# Substitutions in a nanobody designed against a DUF6985 domain-containing protein

The target was a DUF6985 domain-containing protein from an unclassified Pseudophaeobacter.

Target sequence: MEFFFDRYFWQAQLQSEDWAAFTGGTAILLTFAPEGRDESPLRADERALADWVERNLAQQKPHVLAAIYQAYPDLRQQFFVDFDIEENIQDLPSLETMQDLVQVIDLIGVNVHQISNDGIPYVGYEFSCAWDEEHGLGVLMHRDRIVELGAADVAMTLWMVEEDLDADGS

Starting nanobody, numbered sequentially along the chain: QVQLVESGGGLVQPGGSLRLSCVASGFTFRFSVTNWFRQAPGKEREFVAGVYRFSGRTYYADSVKGRFTVSRDDAKNTVYLQMNSLKPEDTGVYYCKRSVVSPFFDLWGQGTQVTVSS

A model of the two together, with the target as the first chain:
Amino acid sequence: MEFFFDRYFWQAQLQSEDWAAFTGGTAILLTFAPEGRDESPLRADERALADWVERNLAQQKPHVLAAIYQAYPDLRQQFFVDFDIEENIQDLPSLETMQDLVQVIDLIGVNVHQISNDGIPYVGYEFSCAWDEEHGLGVLMHRDRIVELGAADVAMTLWMVEEDLDADGS
Amino acid sequence: QVQLVESGGGLVQPGGSLRLSCVASGFTFRFSVTNWFRQAPGKEREFVAGVYRFSGRTYYADSVKGRFTVSRDDAKNTVYLQMNSLKPEDTGVYYCKRSVVSPFFDLWGQGTQVTVSS
């Protein structure tokens, strides 16, 4: 996978058949180390972390979607509380399956953190979403475990990664 | 390539009206925010009005509330700013900005000049 430096980040484009319904058929933008790194070219060990993520996007997908699906009823309820129906706000649908999330989220990017545990990097998934178009949705993961779900900045936030690693102990 | 192009600016007398358009071309995100900003000579760029693409909720700066209305036509990938009861203090370059999960995917247009003078 070929990395390029954008204004702020080392990035690459990924294709994923498994995620295609959520990307609108476009490439996924992968960002390496969105926080806490300088602009130097990626080292071989850093590229290996990104390669792991490329190989494991399909495996992580059901865990990411399950976490979002479980949270969705509360997110939907909060949307109606925050946006008075008398303001002609478009209704969010109730969803019957995880696959129905395609109606309300788009995957816009994936972050590979420079921190790993057991040789596996922390991964942040960034989505745009119908209920919070300004702040989006973020899911921070390690392997198959959801570390945090919140606004999109959760997916790029290094201190959450560091806190999770510390809580795992020694 | 994604571009935003503003149009509809011009010279108008106080009390007059103008309708600005912001047209997006290329790939667009369905869960996004479009905001209008303006900049008068020698001043900082200021927020005017905005709309959320999915929810349709609109919001306005106090200085324009009741006079300006933002609307959209999703089929044309266009956001409009209807400006009524224009005042000389509304003079400036008007920019549209489209944001998806700010700040990573912010797009700015080139701007369109609005001049309100007698």
């Amino acid at each position: 996978m070929e990395f390029f430096f954008d204004r702020y980040f080392w990035q690459a484009q990924l294709q994923s058949e498994d995620w295609a319904a959520f990307t609108g058929g476009t490439a996924i933008l992968l960002t390496f180390a969105p926080e806490g790194r300088d602009e130097s070219p990626l080292r071989a060990d850093e590229r290996a972390l990104a390669d792991w993520v490329e190989r494991n996007l399909a495996q992580q997908k059901p865990h990411v979607l399950a976490a979002i699906y479980q949270a969705y009823p509360d997110l939907r309820q909060q949307f109606f509380v925050d946006f008075d129906i008398e303001e002609n706000i478009q209704d969010l649908p109730s969803l019957e399956t995880m696959q129905d999330l395609v109606q309300v989220i788009d995957l816009i990017g994936v972050n590979v953190h420079q921190i790993s545990n057991d040789g596996i990097p922390y991964v942040g998934y960034e989505f745009s979403c119908a209920w919070d178009e300004e702040h989006g949705l973020g899911v921070l993961m390690h392997r198959d475990r959801i570390v945090e779900l919140g606004a999109a900045d959760v997916a790029m936030t290094l201190w959450m990664v560091e806190e999770d690693l510390d809580a795992d102990g020694s | 390539q994604v571009q935003l192009v503003e149009s509809g600016g011009g010279l108008v007398q106080p009390g007059g009206s103008l309708r600005l358009s912001c047209v997006a071309s290329g790939f667009t995100f369905r869960f996004s925010v479009t905001n209008w900003f303006r900049q008068a000579p020698g001043k900082e760029r200021e927020f005017v009005a905005g709309v959320y693409r999915f929810s349709g909720r609109t919001y306005y700066a106090d200085s324009v509330k009741g006079r300006f209305t933002v609307s959209r036509d999703d089929a044309k990938n266009t956001v409009y700013l209807q400006m009524n009861s224009l005042k000389p203090e509304d003079t400036g370059v008007y920019y549209c900005k489209r944001s998806v999960v700010s700040p990573f995917f912010d797009l700015w247009g080139q701007g369109t000049q609005v001049t309100v003078s007698s």

All structures and binding outcomes described here were computational predictions, and none was measured.

## Step 1. Positions 27, 32, 52 and 54

With p.Phe27Tyr, p.Ser32Arg, p.Tyr52Ile and p.Phe54Tyr in place, the binder was predicted to underperform the starting sequence, which remained the working design. The variant could not be placed reliably on the target. Originally, Ser32 in CDR1 and Phe54 in CDR2 made backbone hydrogen bonds to target Glu133, while Tyr52 packed against that residue and target Phe83. Phe27 had no stable contact. Disturbance around Glu133 was a plausible cause, but no substitution could be singled out.

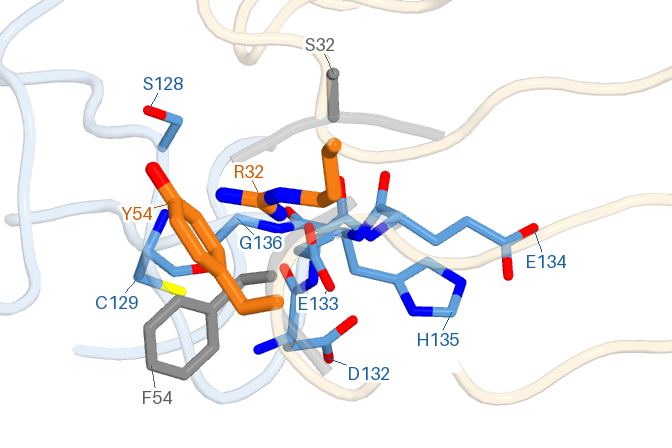
Binder p.Phe54Tyr and p.Ser32Arg, overlaid on the earlier pose near target Asp132 to Gly136, with old side chains gray, new ones orange and target residues blue. Only one of the repeated predictions is pictured each time, with dashes for its possible hydrogen bonds; the text counts only contacts that most of the models share.

## Step 2. Positions 27, 31, 55 and 57

Incorporating p.Phe27Leu, p.Phe31Leu, p.Ser55Asp and p.Arg57Tyr was predicted to reduce affinity, and none was kept. No dependable complex emerged. Phe31 in CDR1 had rested against target Val104 to Asp106 and Ser128 to Ala130. In CDR2, Ser55 had hydrogen-bonded through its backbone to target Gln90 and Glu133, and Arg57 had lain against target Phe83. Losing the ring at 31 or adding an acid near Glu133 could each have contributed.

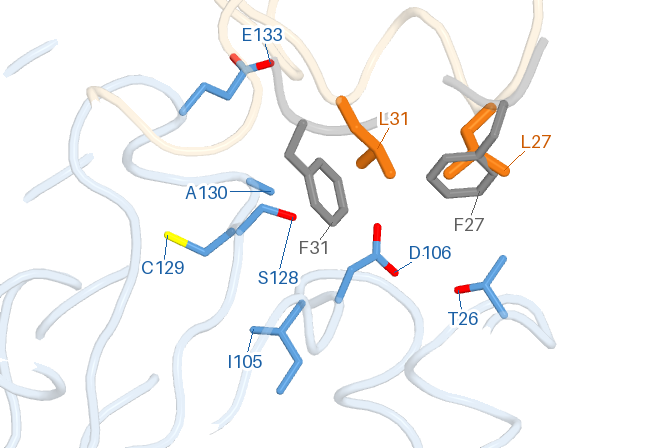
Binder p.Phe31Leu and p.Phe27Leu, overlaid on the earlier pose near target Thr26, Ile105, Asp106 and Ser128 to Ala130.

## Step 3. Positions 30, 31, 55 and 104

When p.Arg30Pro, p.Phe31Ile, p.Ser55Ala and p.Phe104Tyr were made, predicted binding went down, and the set was discarded. The binder's placement became uncertain. Arg30 in CDR1 had formed a salt bridge with target Asp106 and hydrogen bonds to the backbone of target Val102 and Ile105, none of which proline could supply. Phe104 in CDR3 had only grazed target Glu126. With positions 31 and 55 also altered, the cause remained unresolved.

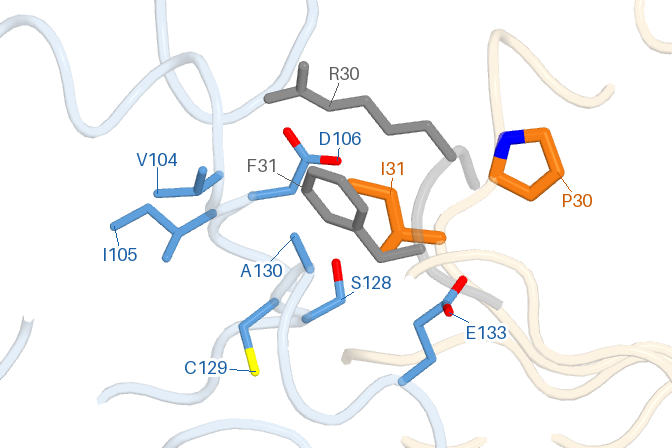
Binder p.Phe31Ile and p.Arg30Pro, overlaid on the earlier pose near target Val104 to Asp106 and Ser128 to Ala130.

## Step 4. Position 31

With p.Phe31Met alone in place, the binder was predicted to fall short of the working design, which was retained. No reliable binding mode was found. Methionine is hydrophobic but flexible, and it probably could not reproduce the flat surface that Phe31 presented to the target strands carrying Ile105 and Cys129.

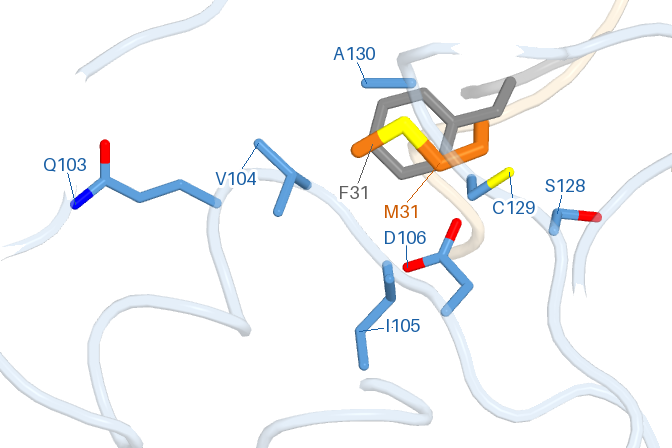
Binder p.Phe31Met beside target Gln103 to Asp106 and Ser128 to Ala130.

## Step 5. Positions 29, 55, 57 and 103

Incorporating p.Phe29Tyr, p.Ser55His, p.Arg57Lys and p.Pro103His was predicted to boost affinity, and this variant became the working design. His55 gave up serine's backbone hydrogen bonds and packed against Phe79 in a target helix. Lys57 hydrogen-bonded to the backbone of target Phe83, where arginine had packed. In CDR3, His103 reached target Phe9, whereas proline had lacked a steady partner.

Some packing was lost: position 29 in CDR1 left target Ile108, Phe54 left target Gln90, and Val101 left target Ser128. The new contacts between histidine and phenylalanine rings may have outweighed this, although the gain belonged only to the set as a whole.

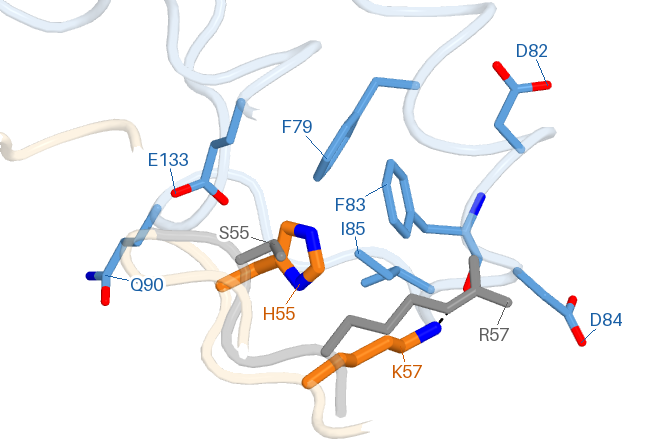
Binder p.Ser55His and p.Arg57Lys near target Phe79, Phe83, Gln90 and Glu133.

## Step 6. Position 52

When p.Tyr52Arg was made, predicted binding dropped sharply, so Tyr52 was kept. The variant had no well-defined position on the target. Tyrosine had packed against both target Phe83 and Glu133. Although arginine might seem suited to a neighbouring glutamate, the result suggested that ring packing mattered more here than opposite charge.

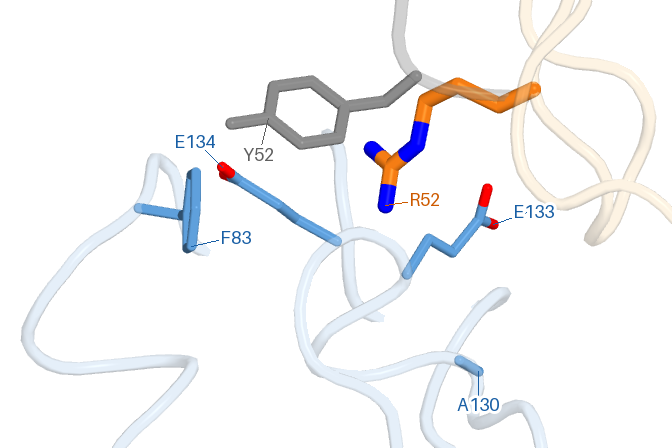
Binder p.Tyr52Arg beside target Phe83, Ala130, Glu133 and Glu134.

## Step 7. Positions 31, 32, 57 and 101

With p.Phe31Leu, p.Ser32Lys, p.Lys57Leu and p.Val101His in place, the binder was predicted to underperform the working design by a wide margin, and all were dropped. No credible complex was obtained. The set removed the Phe31 ring and the Lys57 amine, and it enlarged Ser32 beside target Glu133. It also added bulk at Val101 in CDR3, which had just brushed target Ile108, Glu126 and Ala152. These effects could not be separated.

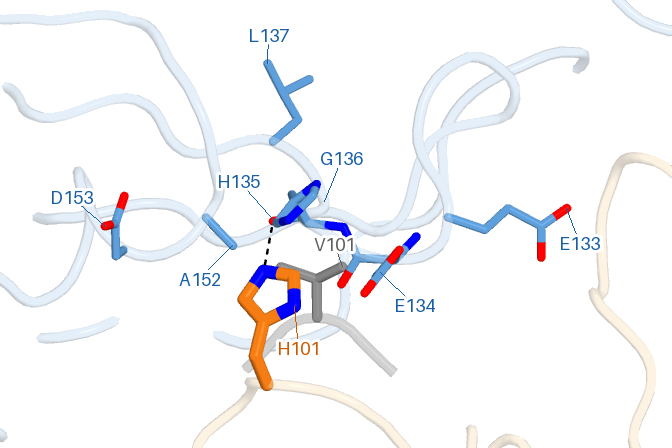
Binder p.Val101His near target Glu133 to Leu137, Ala152 and Asp153.

## Step 8. Position 31

Incorporating p.Phe31Asn was predicted to reduce affinity greatly, and the working design stood. The binder no longer settled convincingly on the target. A short, polar amide was probably a poor replacement for a ring packed against target Val104, Ile105, Cys129 and Ala130.

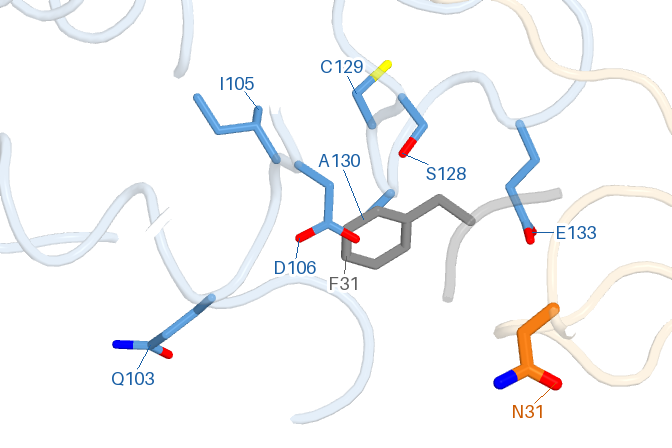
Binder p.Phe31Asn, overlaid on the earlier pose near target Ile105, Asp106 and Ser128 to Ala130.

## Step 9. Position 57

When p.Lys57Asp was made, predicted binding went up, and Asp57 entered the working design. The hydrogen bond from lysine to the backbone of target Phe83 disappeared, and aspartate made only glancing contact with that residue. The bond was evidently dispensable, but the contacts did not explain the gain, particularly on a target so rich in acidic residues.

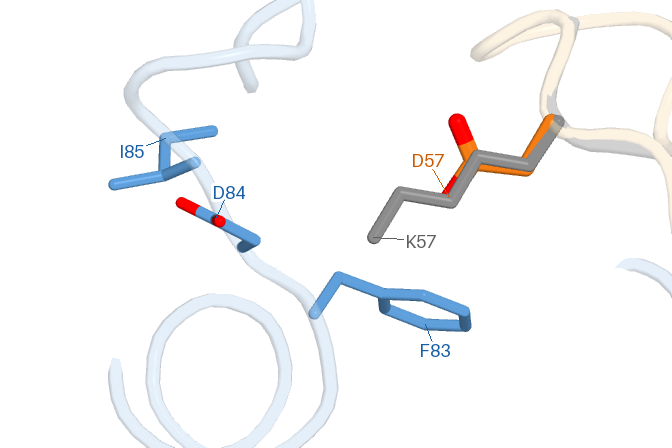
Binder p.Lys57Asp beside target Phe83, Asp84 and Ile85.

## Step 10. Positions 27, 31, 32 and 54

With p.Phe27Asn, p.Phe31Trp, p.Ser32His and p.Phe54Lys in place, the binder was predicted to underperform the working design, and the set was not adopted. Trp31 kept phenylalanine's partners and also reached target Gln103 and Glu133. Elsewhere, Arg30 gained a backbone hydrogen bond to target Asp106, and Val101 packed against target Ala152.

However, Asn27 only skimmed target Thr26, where phenylalanine had packed, and His32 lost the backbone hydrogen bond to target Glu133. Lys54 kept its own bond to Glu133 but lost the ring's packing against that residue and target Gln90 to Leu92 and Ala130. The losses, or the larger ring itself, may have offset the added contacts.

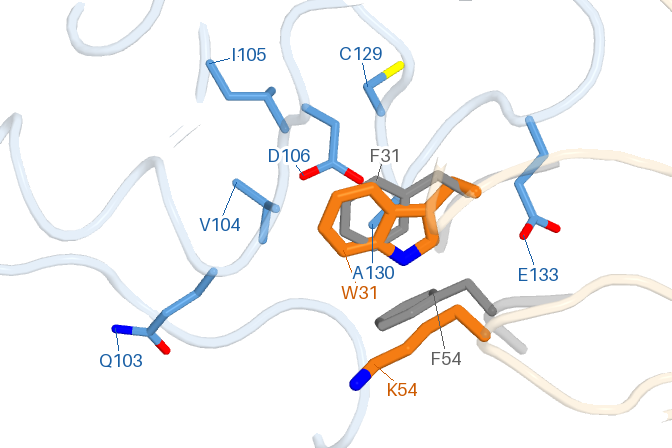
Binder p.Phe31Trp and p.Phe54Lys near target Gln103 to Asp106, Ala130 and Glu133.

## Step 11. Position 102

Incorporating p.Ser102Gly was predicted to leave affinity essentially unaltered, and serine was retained. This CDR3 residue had made marginal contact with target Glu126. Glycine did likewise and also brushed target Ala152 and Met156, suggesting that the hydroxyl contributed little in this design.

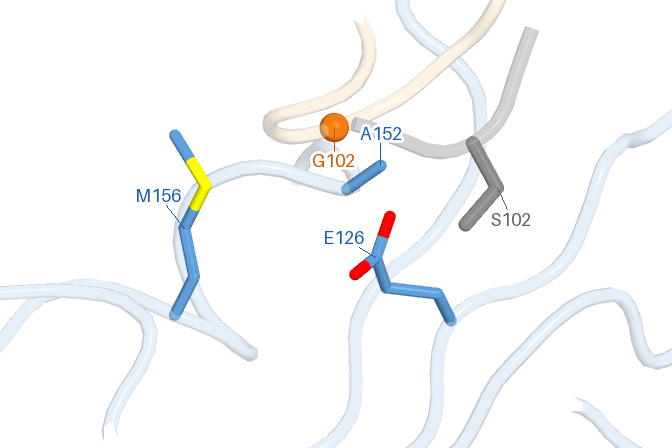
Binder p.Ser102Gly near target Glu126, Ala152 and Met156, with the earlier binder overlaid on the new pose.

## Step 12. Position 31

When p.Phe31Ser was made, predicted binding fell steeply, and the substitution was rejected. The complex could not be modelled with confidence. Serine was presumably too small and polar to cover the surface between target Ile105 and Cys129 that the ring had occupied.

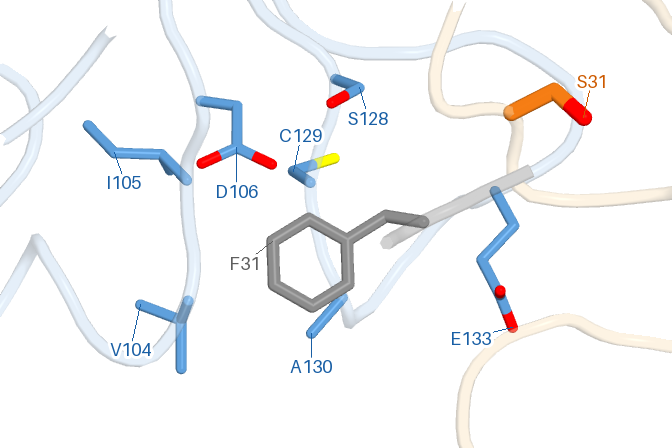
Binder p.Phe31Ser, overlaid on the earlier pose near target Val104 to Asp106 and Ser128 to Ala130.

## Step 13. Position 31

With p.Phe31Leu alone in place, the binder was predicted to fall far below the working design, so Phe31 stayed. Its placement was again unreliable. Like methionine, leucine offered hydrophobicity without a flat ring, which pointed to shape as a requirement at this target patch. The same substitution may have contributed to the losses in steps 2 and 7.

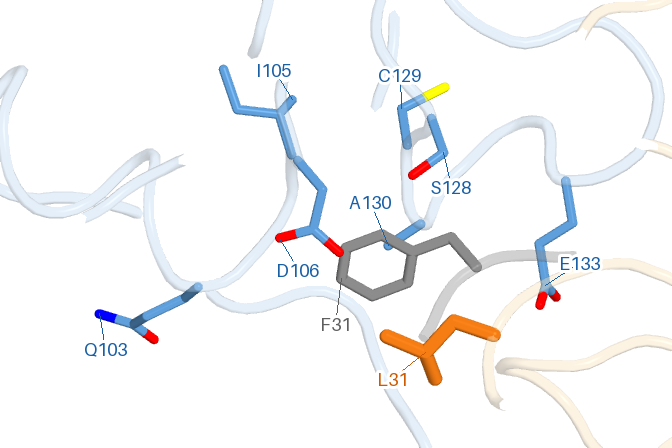
Binder p.Phe31Leu, overlaid on the earlier pose near target Gln103, Ile105, Asp106 and Ser128 to Ala130.

## Step 14. Position 31

Incorporating p.Phe31Tyr was predicted to reduce affinity severely, and it was not carried forward. No trustworthy arrangement of the two chains was found, although tyrosine adds only a hydroxyl. The target site around Val104 and Ala130 may have lacked room or a hydrogen-bonding partner for that group. An aromatic ring was not sufficient in itself.

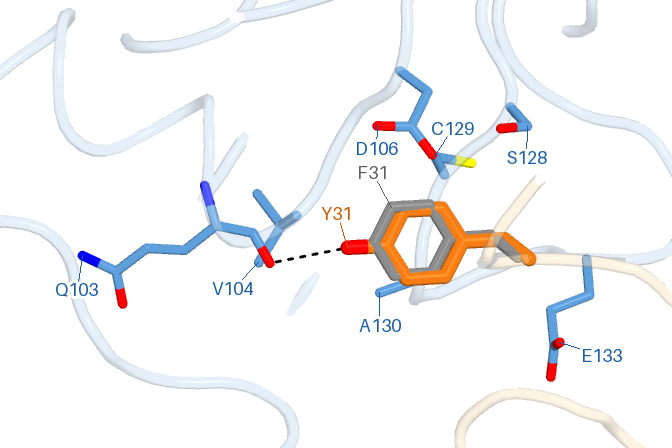
Binder p.Phe31Tyr beside target Gln103, Val104, Asp106 and Ser128 to Ala130.

## Step 15. Positions 30, 33, 52 and 54

When p.Arg30Gln, p.Val33Thr, p.Tyr52Phe and p.Phe54Leu were made, predicted binding went down markedly, and the working design was unchanged. The variant lacked a convincing binding mode. Glutamine could not preserve the salt bridge to target Asp106, and threonine added polarity where Val33 had packed against target Glu133 and Glu134. Both altered CDR2 rings had also touched Glu133. Several contacts were thus at risk, and their individual importance remained unknown.

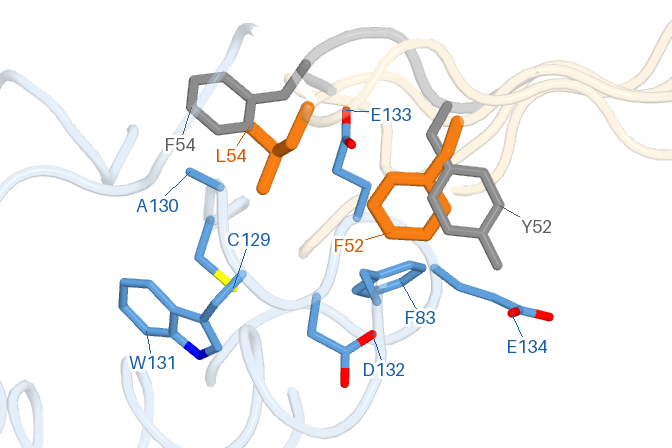
Binder p.Phe54Leu and p.Tyr52Phe, overlaid on the earlier pose near target Phe83 and Cys129 to Glu134.

## Step 16. Position 31

With p.Trp31 introduced by p.Phe31Trp alone, the binder was predicted to underperform the working design substantially, and phenylalanine was kept. No secure placement was obtained, in contrast to step 10, where tryptophan had packed into the phenylalanine site. The larger ring may have fitted only when other residues changed with it, and even that combination had been a predicted loss.

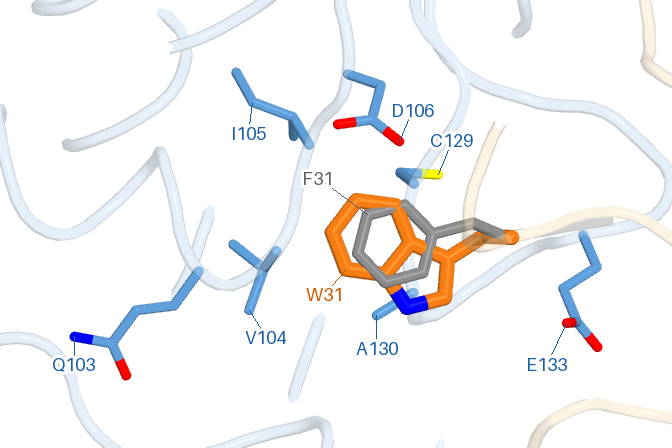
Binder p.Phe31Trp beside target Gln103 to Asp106, Cys129, Ala130 and Glu133.

## Step 17. Position 52

Incorporating p.Tyr52Phe was predicted to reduce affinity, and Tyr52 was retained. Phenylalanine still packed against target Glu133 and added Glu134, but it lost target Phe83. New packing of Val100 against target Ile108, and of Val101 against target Ser128 and His135, did not compensate. Together with the arginine result, this suggested that a ring helped hold the complex, while tyrosine's hydroxyl helped maintain contact with the Phe83 helix.

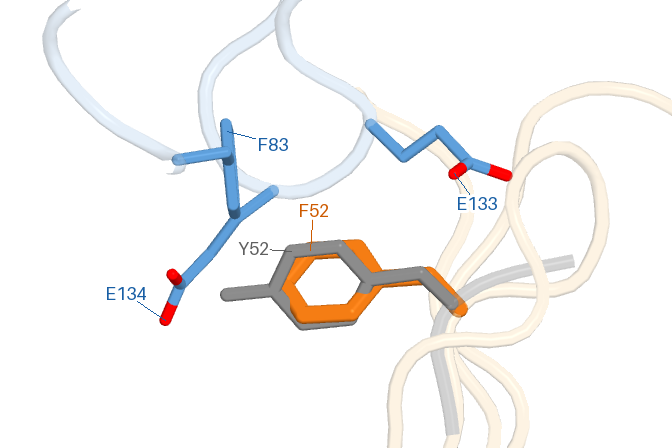
Binder p.Tyr52Phe beside target Phe83, Glu133 and Glu134.

## Step 18. Position 101

When p.Val101Gly was made, predicted binding went up greatly, and the variant became the working design. Valine had no persistent target contact at this stage, whereas glycine lay lightly against target Glu133 to Gly136 and Ala152. New packing appeared elsewhere: Phe27 against target Gly24, Tyr29 against target Asp106, and Val100 against target Ile108. Removing a branched side chain and freeing the backbone may have let CDR3, and CDR1 with it, settle closer to the target.

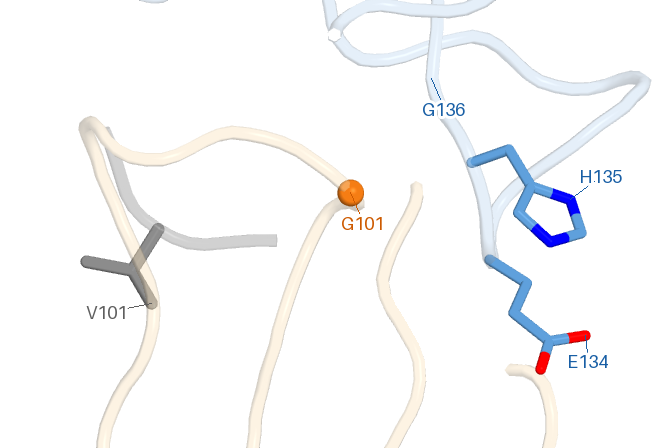
Binder p.Val101Gly near target Glu134, His135 and Gly136, with the earlier binder overlaid on the new pose.

## The resulting design and the target's preferences

The best design carried p.Phe29Tyr, p.Ser55His, p.Arg57Asp, p.Val101Gly and p.Pro103His. It was predicted to bind far better than the starting nanobody, with a confidently modelled interface.

Final sequence: QVQLVESGGGLVQPGGSLRLSCVASGFTYRFSVTNWFRQAPGKEREFVAGVYRFHGDTYYADSVKGRFTVSRDDAKNTVYLQMNSLKPEDTGVYYCKRSVGSHFFDLWGQGTQVTVSS

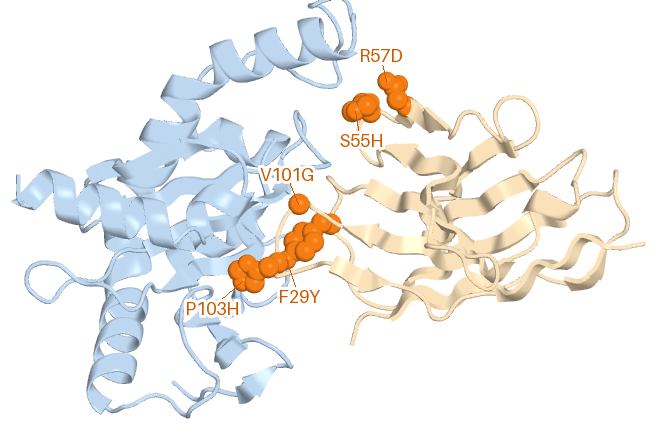
The final complex, with the target pale blue, the binder pale orange and side chains that differ from the start as orange spheres.

In CDR1, the predictions favored phenylalanine specifically at position 31, against target Val104 to Asp106 and Ser128 to Ala130. Every replacement tested alone was unfavorable, whether polar, aliphatic or aromatic. Arg30 supplied a positive charge for target Asp106, and Ser32 and Val33 met the target's Glu133 loop, although these residues were changed only in combinations.

In CDR2, the predictions favored tyrosine at 52, spanning target Phe83 and Glu133. The Phe54 ring packed against target Asp91, Ala130 and Glu133, and His55 against target Phe79 and Phe83. Aspartate was preferred to lysine at 57, for reasons that remained unclear.

In CDR3, the predictions favored glycine at 101, flanked by residues that engaged the target's strands. In the final model, Val100 packed against target Ile108 and Ser128, and Ser102 hydrogen-bonded to target Glu126. His103 packed against target Phe9 and Met156 and hydrogen-bonded to target Thr31, Asn111 and Glu126. Phe104 covered target Leu29 to Thr31 and Ile108 to Asn111. The individual contributions of these flanking residues were not tested in that design.

Overall, the predictions favored well-fitted rings, preserved contacts with target Asp106 and Glu133, and a flexible position 101. They argued against replacing Phe31 or Tyr52, and against adding positive charge merely because the target was acidic.